# Mutating a minibinder against a halobacterial output domain

The target is a halobacterial output domain-containing protein from Halorubellaceae.

Target sequence: MTLSSLPDRPLTGGEVQALNDQENELSVAPANYVPEQDRVYAVYFVRSDRGHAVVFDADAAAWTVLEAVDDSVDGAFGVLQDAVSEWAETAEFDDEFVEGETTVDFDDPDAVVEDLDAR

Starting minibinder sequence: RRRRFFFFFHFDDGTFEYLQEVAARGNAAAFAARFSPEDLFLIVSQARARLLQAAFEAERRGAAEEELERLRRLGRFLRALNRELREKERRARQ

Predicted complex (target, then binder):
């Protein structure tokens, strides 16, 4: 279940912050941050009713929904965190991406939301 | 896999409860001064995400007004921390 609005690589910290600054009810937080590389491989997308943990699948070269949970569930954020923690035990965090990749401009506040609604 | 303050992989309930207590004391500038912009962004963003979920669950459960007020106070505190974060980022560019 890929998110086509996100680039085919991990995000930078600044890109996660830009997503969090959009004018759309999403709360966006990095689940991890590798500061030496300025890379984020897992992100929480939380709205008032539903949260998603989204991870970069290196084999598919794509962002995918790892876990989704209704926010009314007791411990819902913990469900997302546990899913990311389990995924991280086997995930690949190396930096094999093409030199010179362009920073994505997240000007459309609806793009990621529409991807998440399909999931 | 030990959680370090600089790398914030796991935002547990104890941290969330602690932030509610700090918010009750209300000094965002003093709290923000203790952290780098990177660490402050991790704290504020995860706390805001967790707070959205907590507020939704509390409303659906019909939580007492005292609980709702603690969550609202944390919301105001996180907005104040976000303003401090923006200021730290602005100073770093000068």
């Amino acid at each position: 279940m890929t998110l086509s609005s996100l680039p085919d690589r991990p995000l930078t910290g600044g890109e996660v912050q830009a997503l969090n600054d959009q004018e759309n009810e999403l709360s966006v937080a990095p689940a991890n941050y590798v500061p030496e590389q300025d890379r984020v491989y897992a992100v929480y997308f939380v709205r008032s009713d539903r949260g998603h943990a989204v991870v970069f699948d290196a084999d598919a070269a794509a962002w995918t929904v790892l876990e989704a949970v209704d926010d009314s569930v007791d411990g819902a954020f913990g469900v997302l965190q546990d899913a990311v923690s389990e995924w991280a035990e086997t995930a690949e965090f190396d930096d094999e991406f093409v030199e010179g990749e362009t920073t994505v401009d997240f000007d459309d506040p609806d793009a990621v939301v529409e991807d998440l609604d399909a999931r | 896999r030990r959680r370090r303050f600089f790398f914030f992989f796991h935002f547990d309930d104890g941290t969330f409860e602690y932030l509610q207590e700090v918010a009750a004391r209300g000094n965002a500038a003093a709290f923000a001064a203790r952290f780098s912009p990177e660490d402050l962004f991790l704290i504020v963003s995860q706390a805001r995400a967790r707070l959205l979920q907590a507020a939704f669950e509390a409303e659906r459960r019909g939580a007492a007004e005292e609980e709702l007020e603690r969550l609202r106070r944390l919301g105001r505190f996180l907005r104040a921390l976000n303003r401090e974060l923006r200021e730290k980022e602005r100073r770093a560019r000068q």

All structures and binding effects described here are computed, and none has been checked by experiment.

## Q53F

What happens when binder Q53, in helix 3, becomes phenylalanine?

Prediction: Predicted affinity falls sharply, so the starting design remains the parent sequence. Glutamine lies against target D71, A76 and F77. The ring keeps A76 but otherwise shifts to target V46, R50, G51 and V69. Binder A49 gains target F77, while binder F56 loses target D49 and S72, and binder F7 loses target P35. The ring may fit here only by disturbing its neighbors.

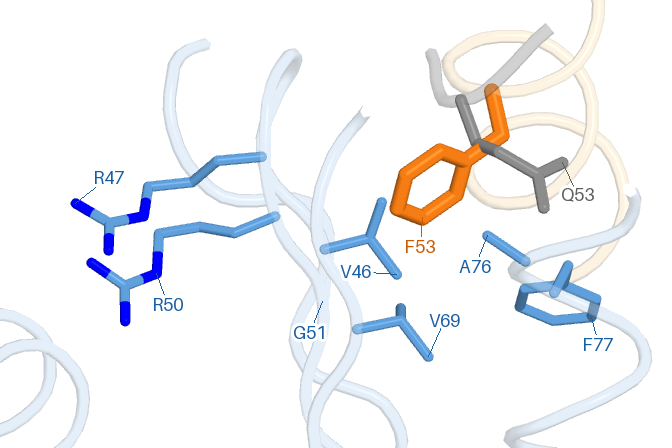
Q53F, with the old side chain in gray, the new one in orange, and target residues including V46, V69, A76 and F77 in blue. Dashes in these pictures mark polar contacts in a single prediction; the text goes by what most predictions agree on, which may be fewer bonds.

## R48Q

How does glutamine compare with arginine at binder position 48 in helix 3?

Prediction: The variant is far less likely to bind, by the model. R48 hydrogen-bonds to target N20 and rests against S27, and with glutamine the binder cannot be placed reliably. Arginine's reach or charge may matter, and it is retained.

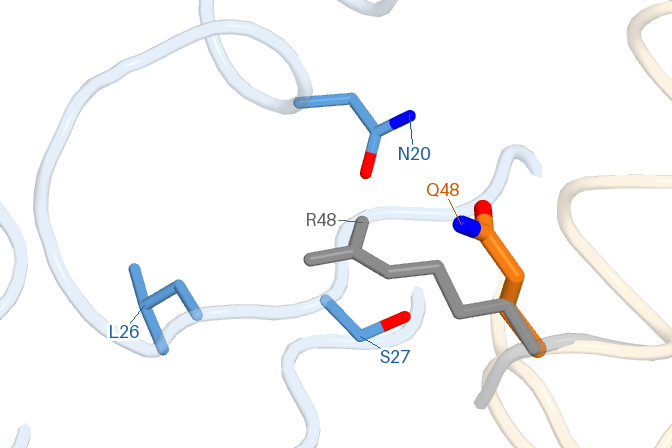
R48Q overlaid on the parent's pose, beside target N20, L26 and S27.

## R3E

What does reversing the charge of R3, in the binder's N-terminal loop, do?

Prediction: The calculation strongly disfavors the mutation, and it is dropped. R3 has no consistent target partner in the parent, yet the variant lacks a dependable binding position. The contacts do not explain this, although repulsion from the acidic target is one possibility.

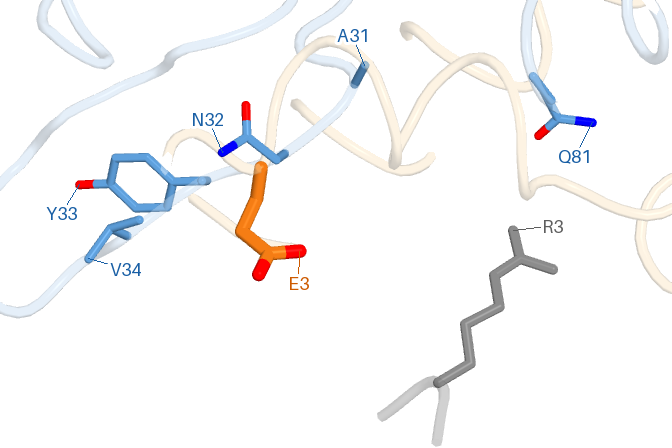
R3E overlaid on the parent's pose, with target N32, Y33, V34 and Q81.

## A49W

How does the binder respond to tryptophan in place of A49 in helix 3?

Prediction: Predicted binding is greatly reduced, so alanine stays. A49 touches target V46, and its backbone hydrogen-bonds to target S27. No convincing complex emerges with tryptophan, probably because the helix approaches too closely to leave room for an indole.

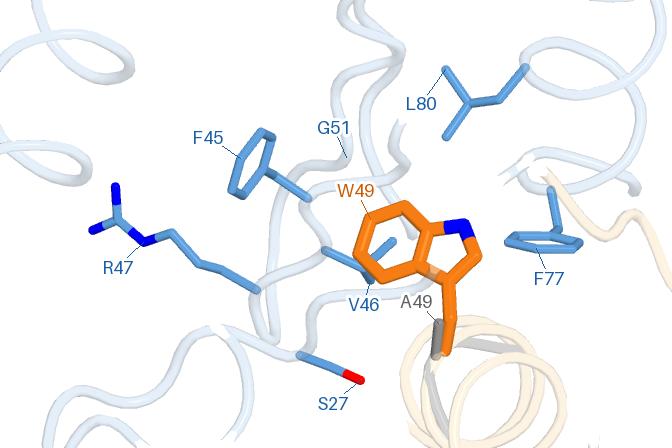
A49W overlaid on the parent's pose, among target S27, V46, F77 and L80.

## A49H

What about histidine at the same binder position?

Prediction: The modelled interaction again gets much weaker. Where alanine sits close to target S27 and V46, histidine leaves the binder's placement uncertain. Both rings are rejected, which suggests that this site needs a small side chain.

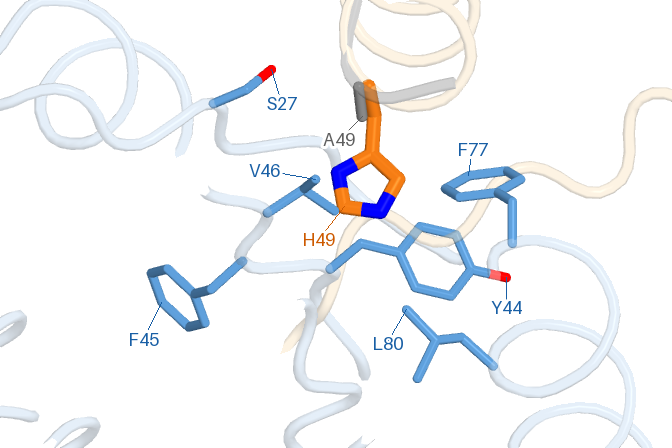
A49H overlaid on the parent's pose, among target S27, Y44, V46 and F77.

## Q53Y

What follows from putting tyrosine at binder position 53?

Prediction: Predicted binding is about unchanged, and glutamine is kept. The binder adopts a different pose, however, with tyrosine against target Y33 instead of D71, A76 and F77. The result therefore does not show that a ring suits the original site.

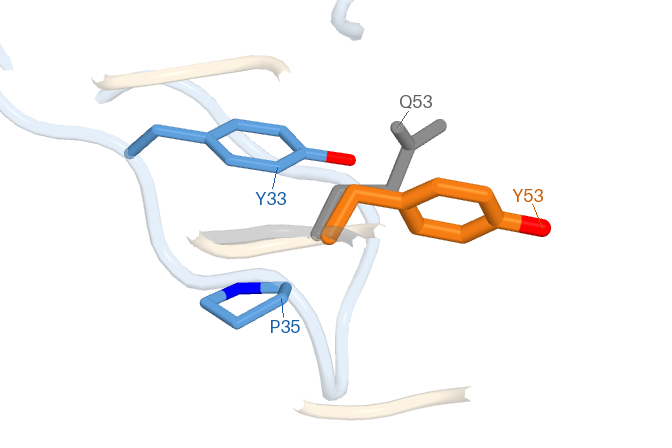
Q53Y with the parent overlaid on the variant's pose, near target Y33 and P35.

## F9R

How does exchanging F9 for arginine in the binder's loop affect the design?

Prediction: Predicted affinity falls, and F9 stays. Phenylalanine only grazes target A31 and Q81, and arginine only brushes S85. Binder F7 loses target P35, while binder A49 gains target F77. These small shifts offer no clear explanation.

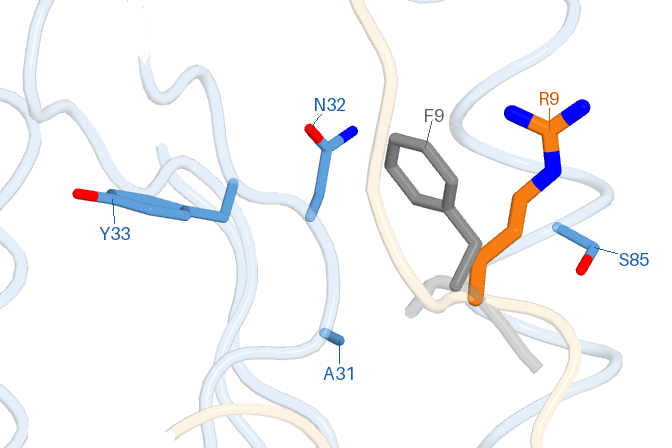
F9R with target A31, N32, Y33 and S85.

## F41S

What is the effect of serine in place of binder F41 in helix 3?

Prediction: By the model, binding becomes much less likely, and the mutation is discarded. F41 covers target V16, Q17 and P30, whereas the serine variant has no well-defined bound arrangement. A small polar group presumably cannot replace the ring on this largely nonpolar patch.

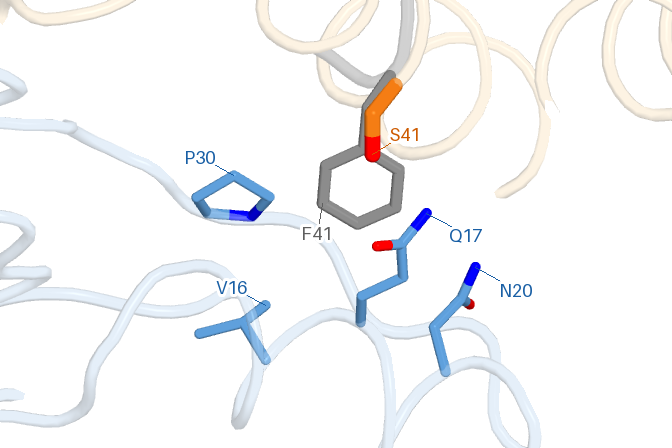
F41S overlaid on the parent's pose, facing target V16, Q17, N20 and P30.

## H10R

What changes when H10 in the binder's loop becomes arginine?

Prediction: Predicted affinity rises, and this variant becomes the parent sequence. Arginine preserves histidine's contact with target Q81 and adds a salt bridge to D82. Binder A49 also gains target F77 and binder F7 loses target P35, but the same shifts accompany the disfavored F9R. The likelier source of the gain is a long, positive side chain reaching the carboxylate.

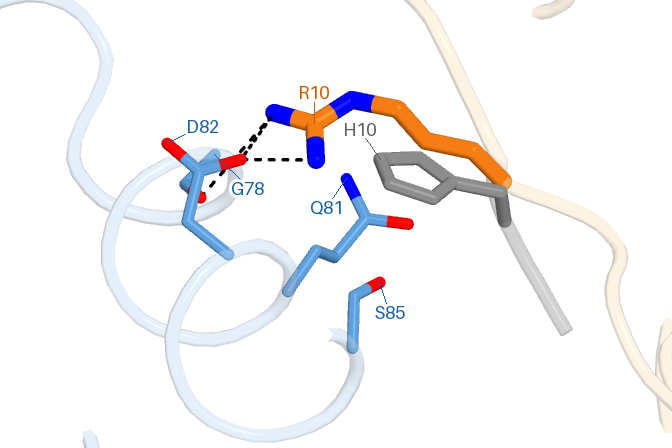
H10R beside target G78, Q81, D82 and S85.

## F41W

With R10 in place, how does tryptophan fare at binder position 41?

Prediction: The modelled interaction gets stronger, and F41W joins H10R in the parent sequence. Tryptophan retains target V16, Q17 and P30 and extends to G13, Y33 and V40. Binder L42 also gains target N32. Binder R48 loses its contact with target S27, and binder R86 its salt bridge to target D21. Together with F41S, this suggests that broad aromatic coverage of the patch is valuable enough to outweigh those losses.

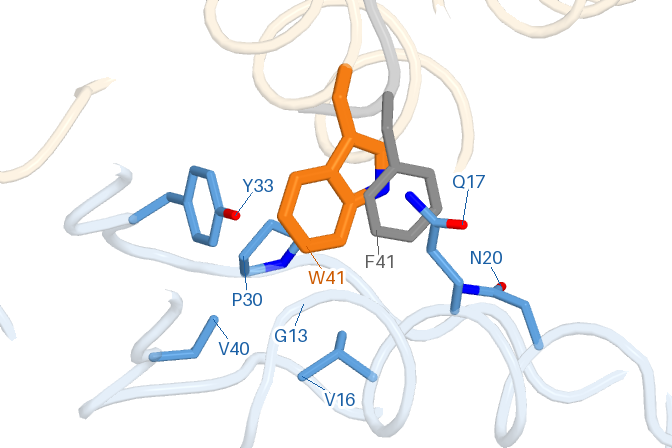
F41W among target G13, V16, Q17, P30, Y33 and V40.

## F7P

What does proline do in place of F7 in the binder's loop?

Prediction: Predicted affinity holds about level, and the mutation is not adopted. F7 merely skims target N32, and proline has no lasting contact, though binder F11 now meets target F77. This ring seems to contribute little.

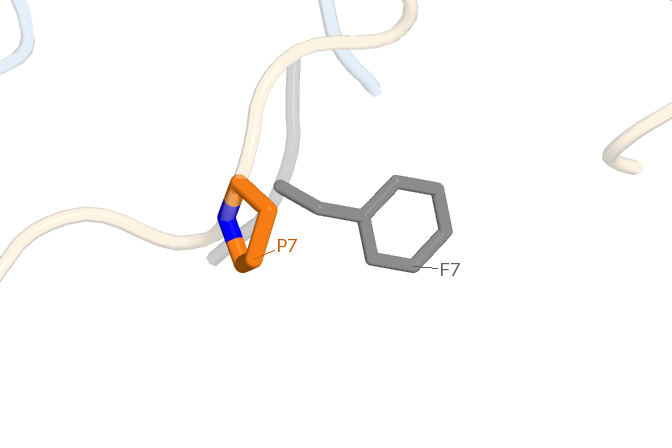
F7P in the binder, with no target residue near enough to be drawn.

## E89M

How does the design respond when binder E89, in helix 4, becomes methionine?

Prediction: The calculation has no real preference, so E89 stays. In this parent, glutamate makes only glancing contact with target Q17, while methionine settles against it. Extra packing on a polar side chain apparently adds little here.

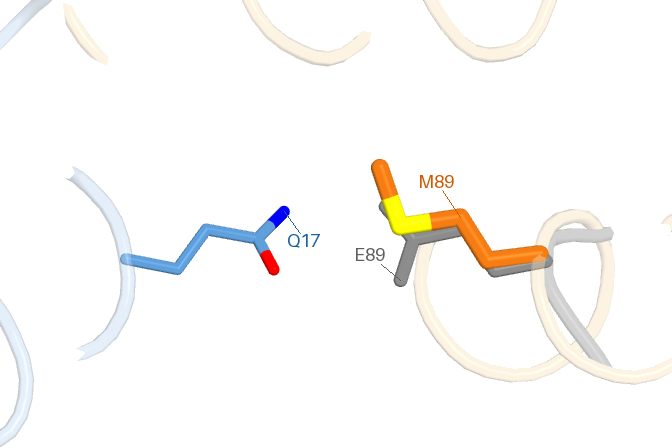
E89M next to target Q17.

## S45K

What happens with lysine in place of binder S45 in helix 3?

Prediction: Predicted affinity drops steeply, and serine is retained. S45 sits against target A29, and the lysine variant yields no trustworthy placement. As at binder position 49, one helical turn away, space is probably tight, and burying a charge could add to the cost.

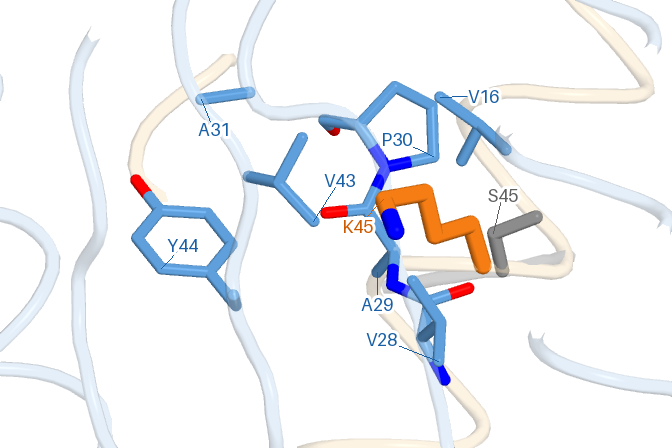
S45K overlaid on the parent's pose, near target V28, A29, P30 and Y44.

## Q53E

How does swapping the amide of binder Q53 for a carboxylate play out?

Prediction: Predicted binding is reduced, so Q53 stays. In the current parent it contacts target V46, D71 and F77, hydrogen-bonding to D71 and the F77 backbone. Glutamate lies against target A76 and F77 and bonds to their backbones, but loses V46 and D71. Binder S45 gains target P30. A likely cause of the decline is that glutamate cannot donate a hydrogen bond to D71 and repels its charge.

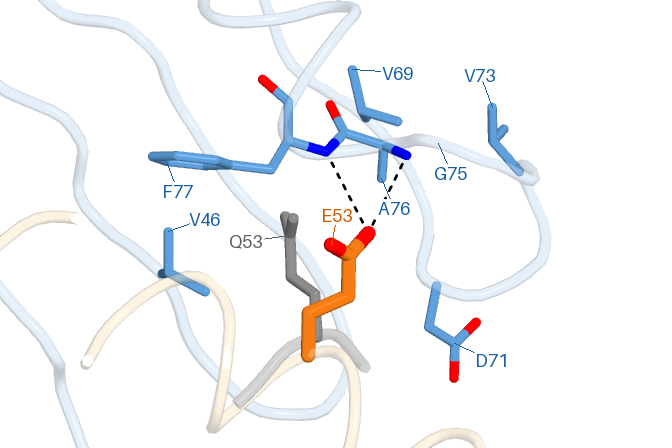
Q53E with target V46, D71, A76 and F77.

## F56H

What does histidine bring in place of binder F56 in helix 3?

Prediction: The modelled interaction is about as strong as before, and F56 is kept. Both rings touch target S48 and D49, and histidine replaces packing against D71 with a hydrogen bond. Binder Q46 gains a hydrogen bond to target Q81, and binder R60 reaches target D71. However, binder Q53 loses its bond to D71 and its packing against D71 and F77, so gains and losses may cancel.

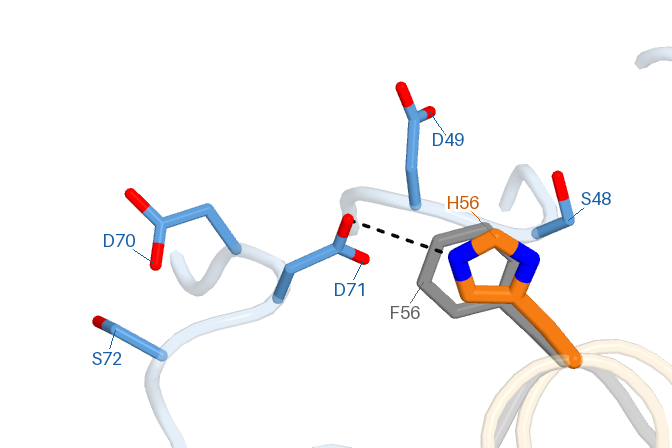
F56H beside target S48, D49, D71 and S72.

## F11G

What results from changing F11 in the binder's loop to glycine?

Prediction: This variant is heavily disfavored by the calculation and is set aside. F11 hydrogen-bonds to target Q81 through its backbone. Glycine could do so in principle, yet the model cannot settle on a complex. The ring may help position the loop, or glycine may make it too flexible.

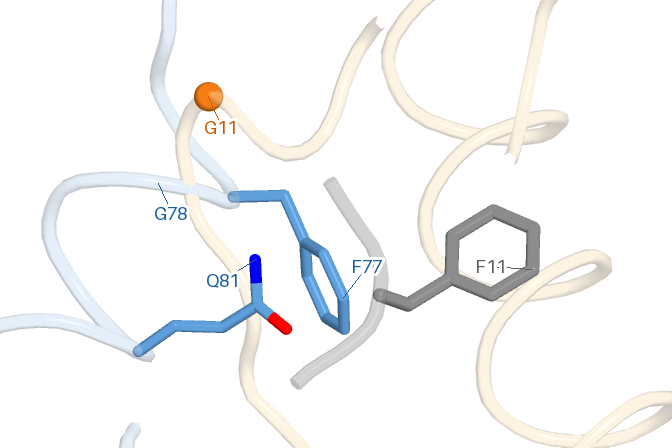
F11G overlaid on the parent's pose, with target F77, G78 and Q81.

## L52Y

How does tyrosine compare with binder L52 in helix 3?

Prediction: The modelled interaction weakens, so leucine remains. L52 nestles against target V46, R47 and S48. Tyrosine keeps V46 and R47 but loses S48, while binder S45 picks up target P30. A branched aliphatic group may match this surface better than a long, flat ring.

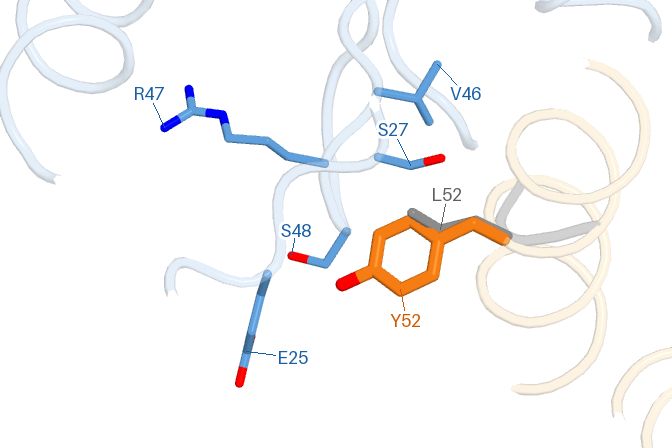
L52Y near target E25, S27, V46, R47 and S48.

## R3I

What happens when binder R3 becomes isoleucine?

Prediction: Predicted binding is essentially unchanged, and R3 stays. In this parent, arginine forms a salt bridge with target E92 and a hydrogen bond to the A91 backbone. Isoleucine touches target D95 instead. The positive charge thus seems dispensable, and R3E may suffer from adding a negative one, although that variant has a different parent.

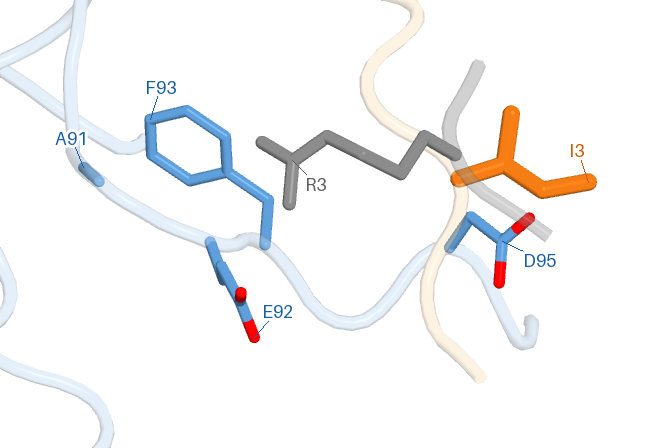
R3I with target A91, E92, F93 and D95.

## Q46I

What is the effect of isoleucine in place of binder Q46 in helix 3?

Prediction: The variant is less likely to bind, by the model, and is not carried forward. Glutamine hydrogen-bonds to the backbone of target P30 and touches Y44 and F77, whereas isoleucine keeps only F77. Binder R1, R2 and R3 gain contacts with target D95, E92 and F93, respectively, but binder F6, W41 and L42 lose target Y41, V40 and N32. The amide may help seat helix 3 in a way that a nonpolar group cannot.

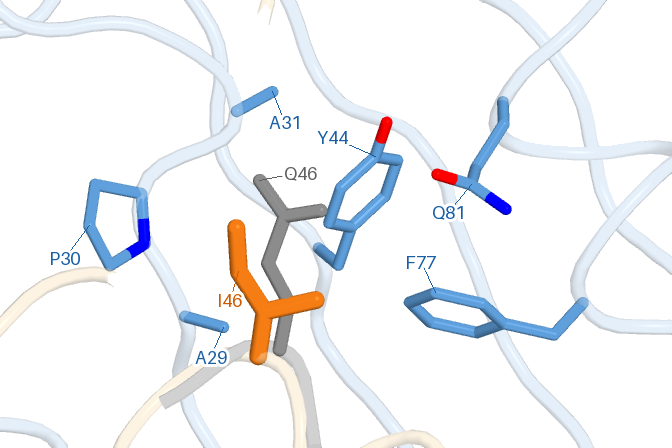
Q46I among target P30, Y44, F77 and Q81.

## What this target wants from a binder

The best design carries H10R and F41W, and its predicted binding is far stronger than that of the start, with a confidently modelled interface.

Final sequence: RRRRFFFFFRFDDGTFEYLQEVAARGNAAAFAARFSPEDLWLIVSQARARLLQAAFEAERRGAAEEELERLRRLGRFLRALNRELREKERRARQ

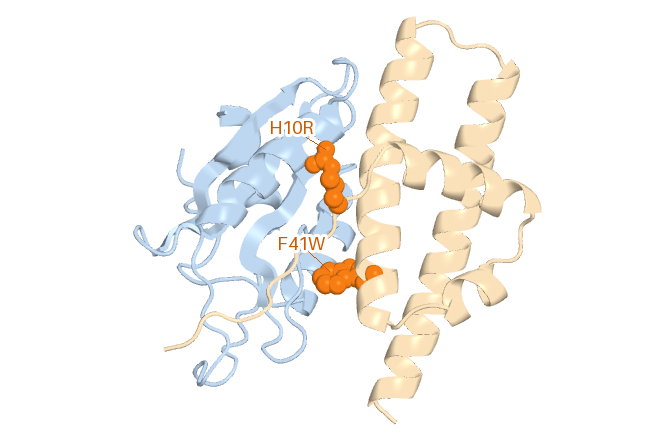
The final complex, with the target pale blue, the binder pale orange, and binder R10 and W41 as orange spheres.

Binder helix 3 carries much of the interface. The predictions favor a large aromatic at position 41, where tryptophan spreads over the target patch around V16, P30 and Y33. They favor small residues at binder positions 45 and 49, arginine at 48 and leucine at 52. Glutamine suits binder positions 46 and 53, where it hydrogen-bonds to the target's P30 backbone and D71, respectively. Binder position 56 accepts phenylalanine or histidine.

In the binder's N-terminal loop, F6 and F8 supply packing in the final model, though neither is varied. The predictions favor arginine at 10, opposite target D82, and keeping phenylalanine at 9 and 11. R3I and F7P make little difference, as does E89M in helix 4.

The calculations argue against bulk at binder positions 45 and 49, serine at 41, glycine at 11, glutamine at 48, and negative charge at 3 or 53. They also disfavor I46, Y52 and F53 in the binder, which suggests that a larger or more hydrophobic side chain helps only where the target has a surface to match it.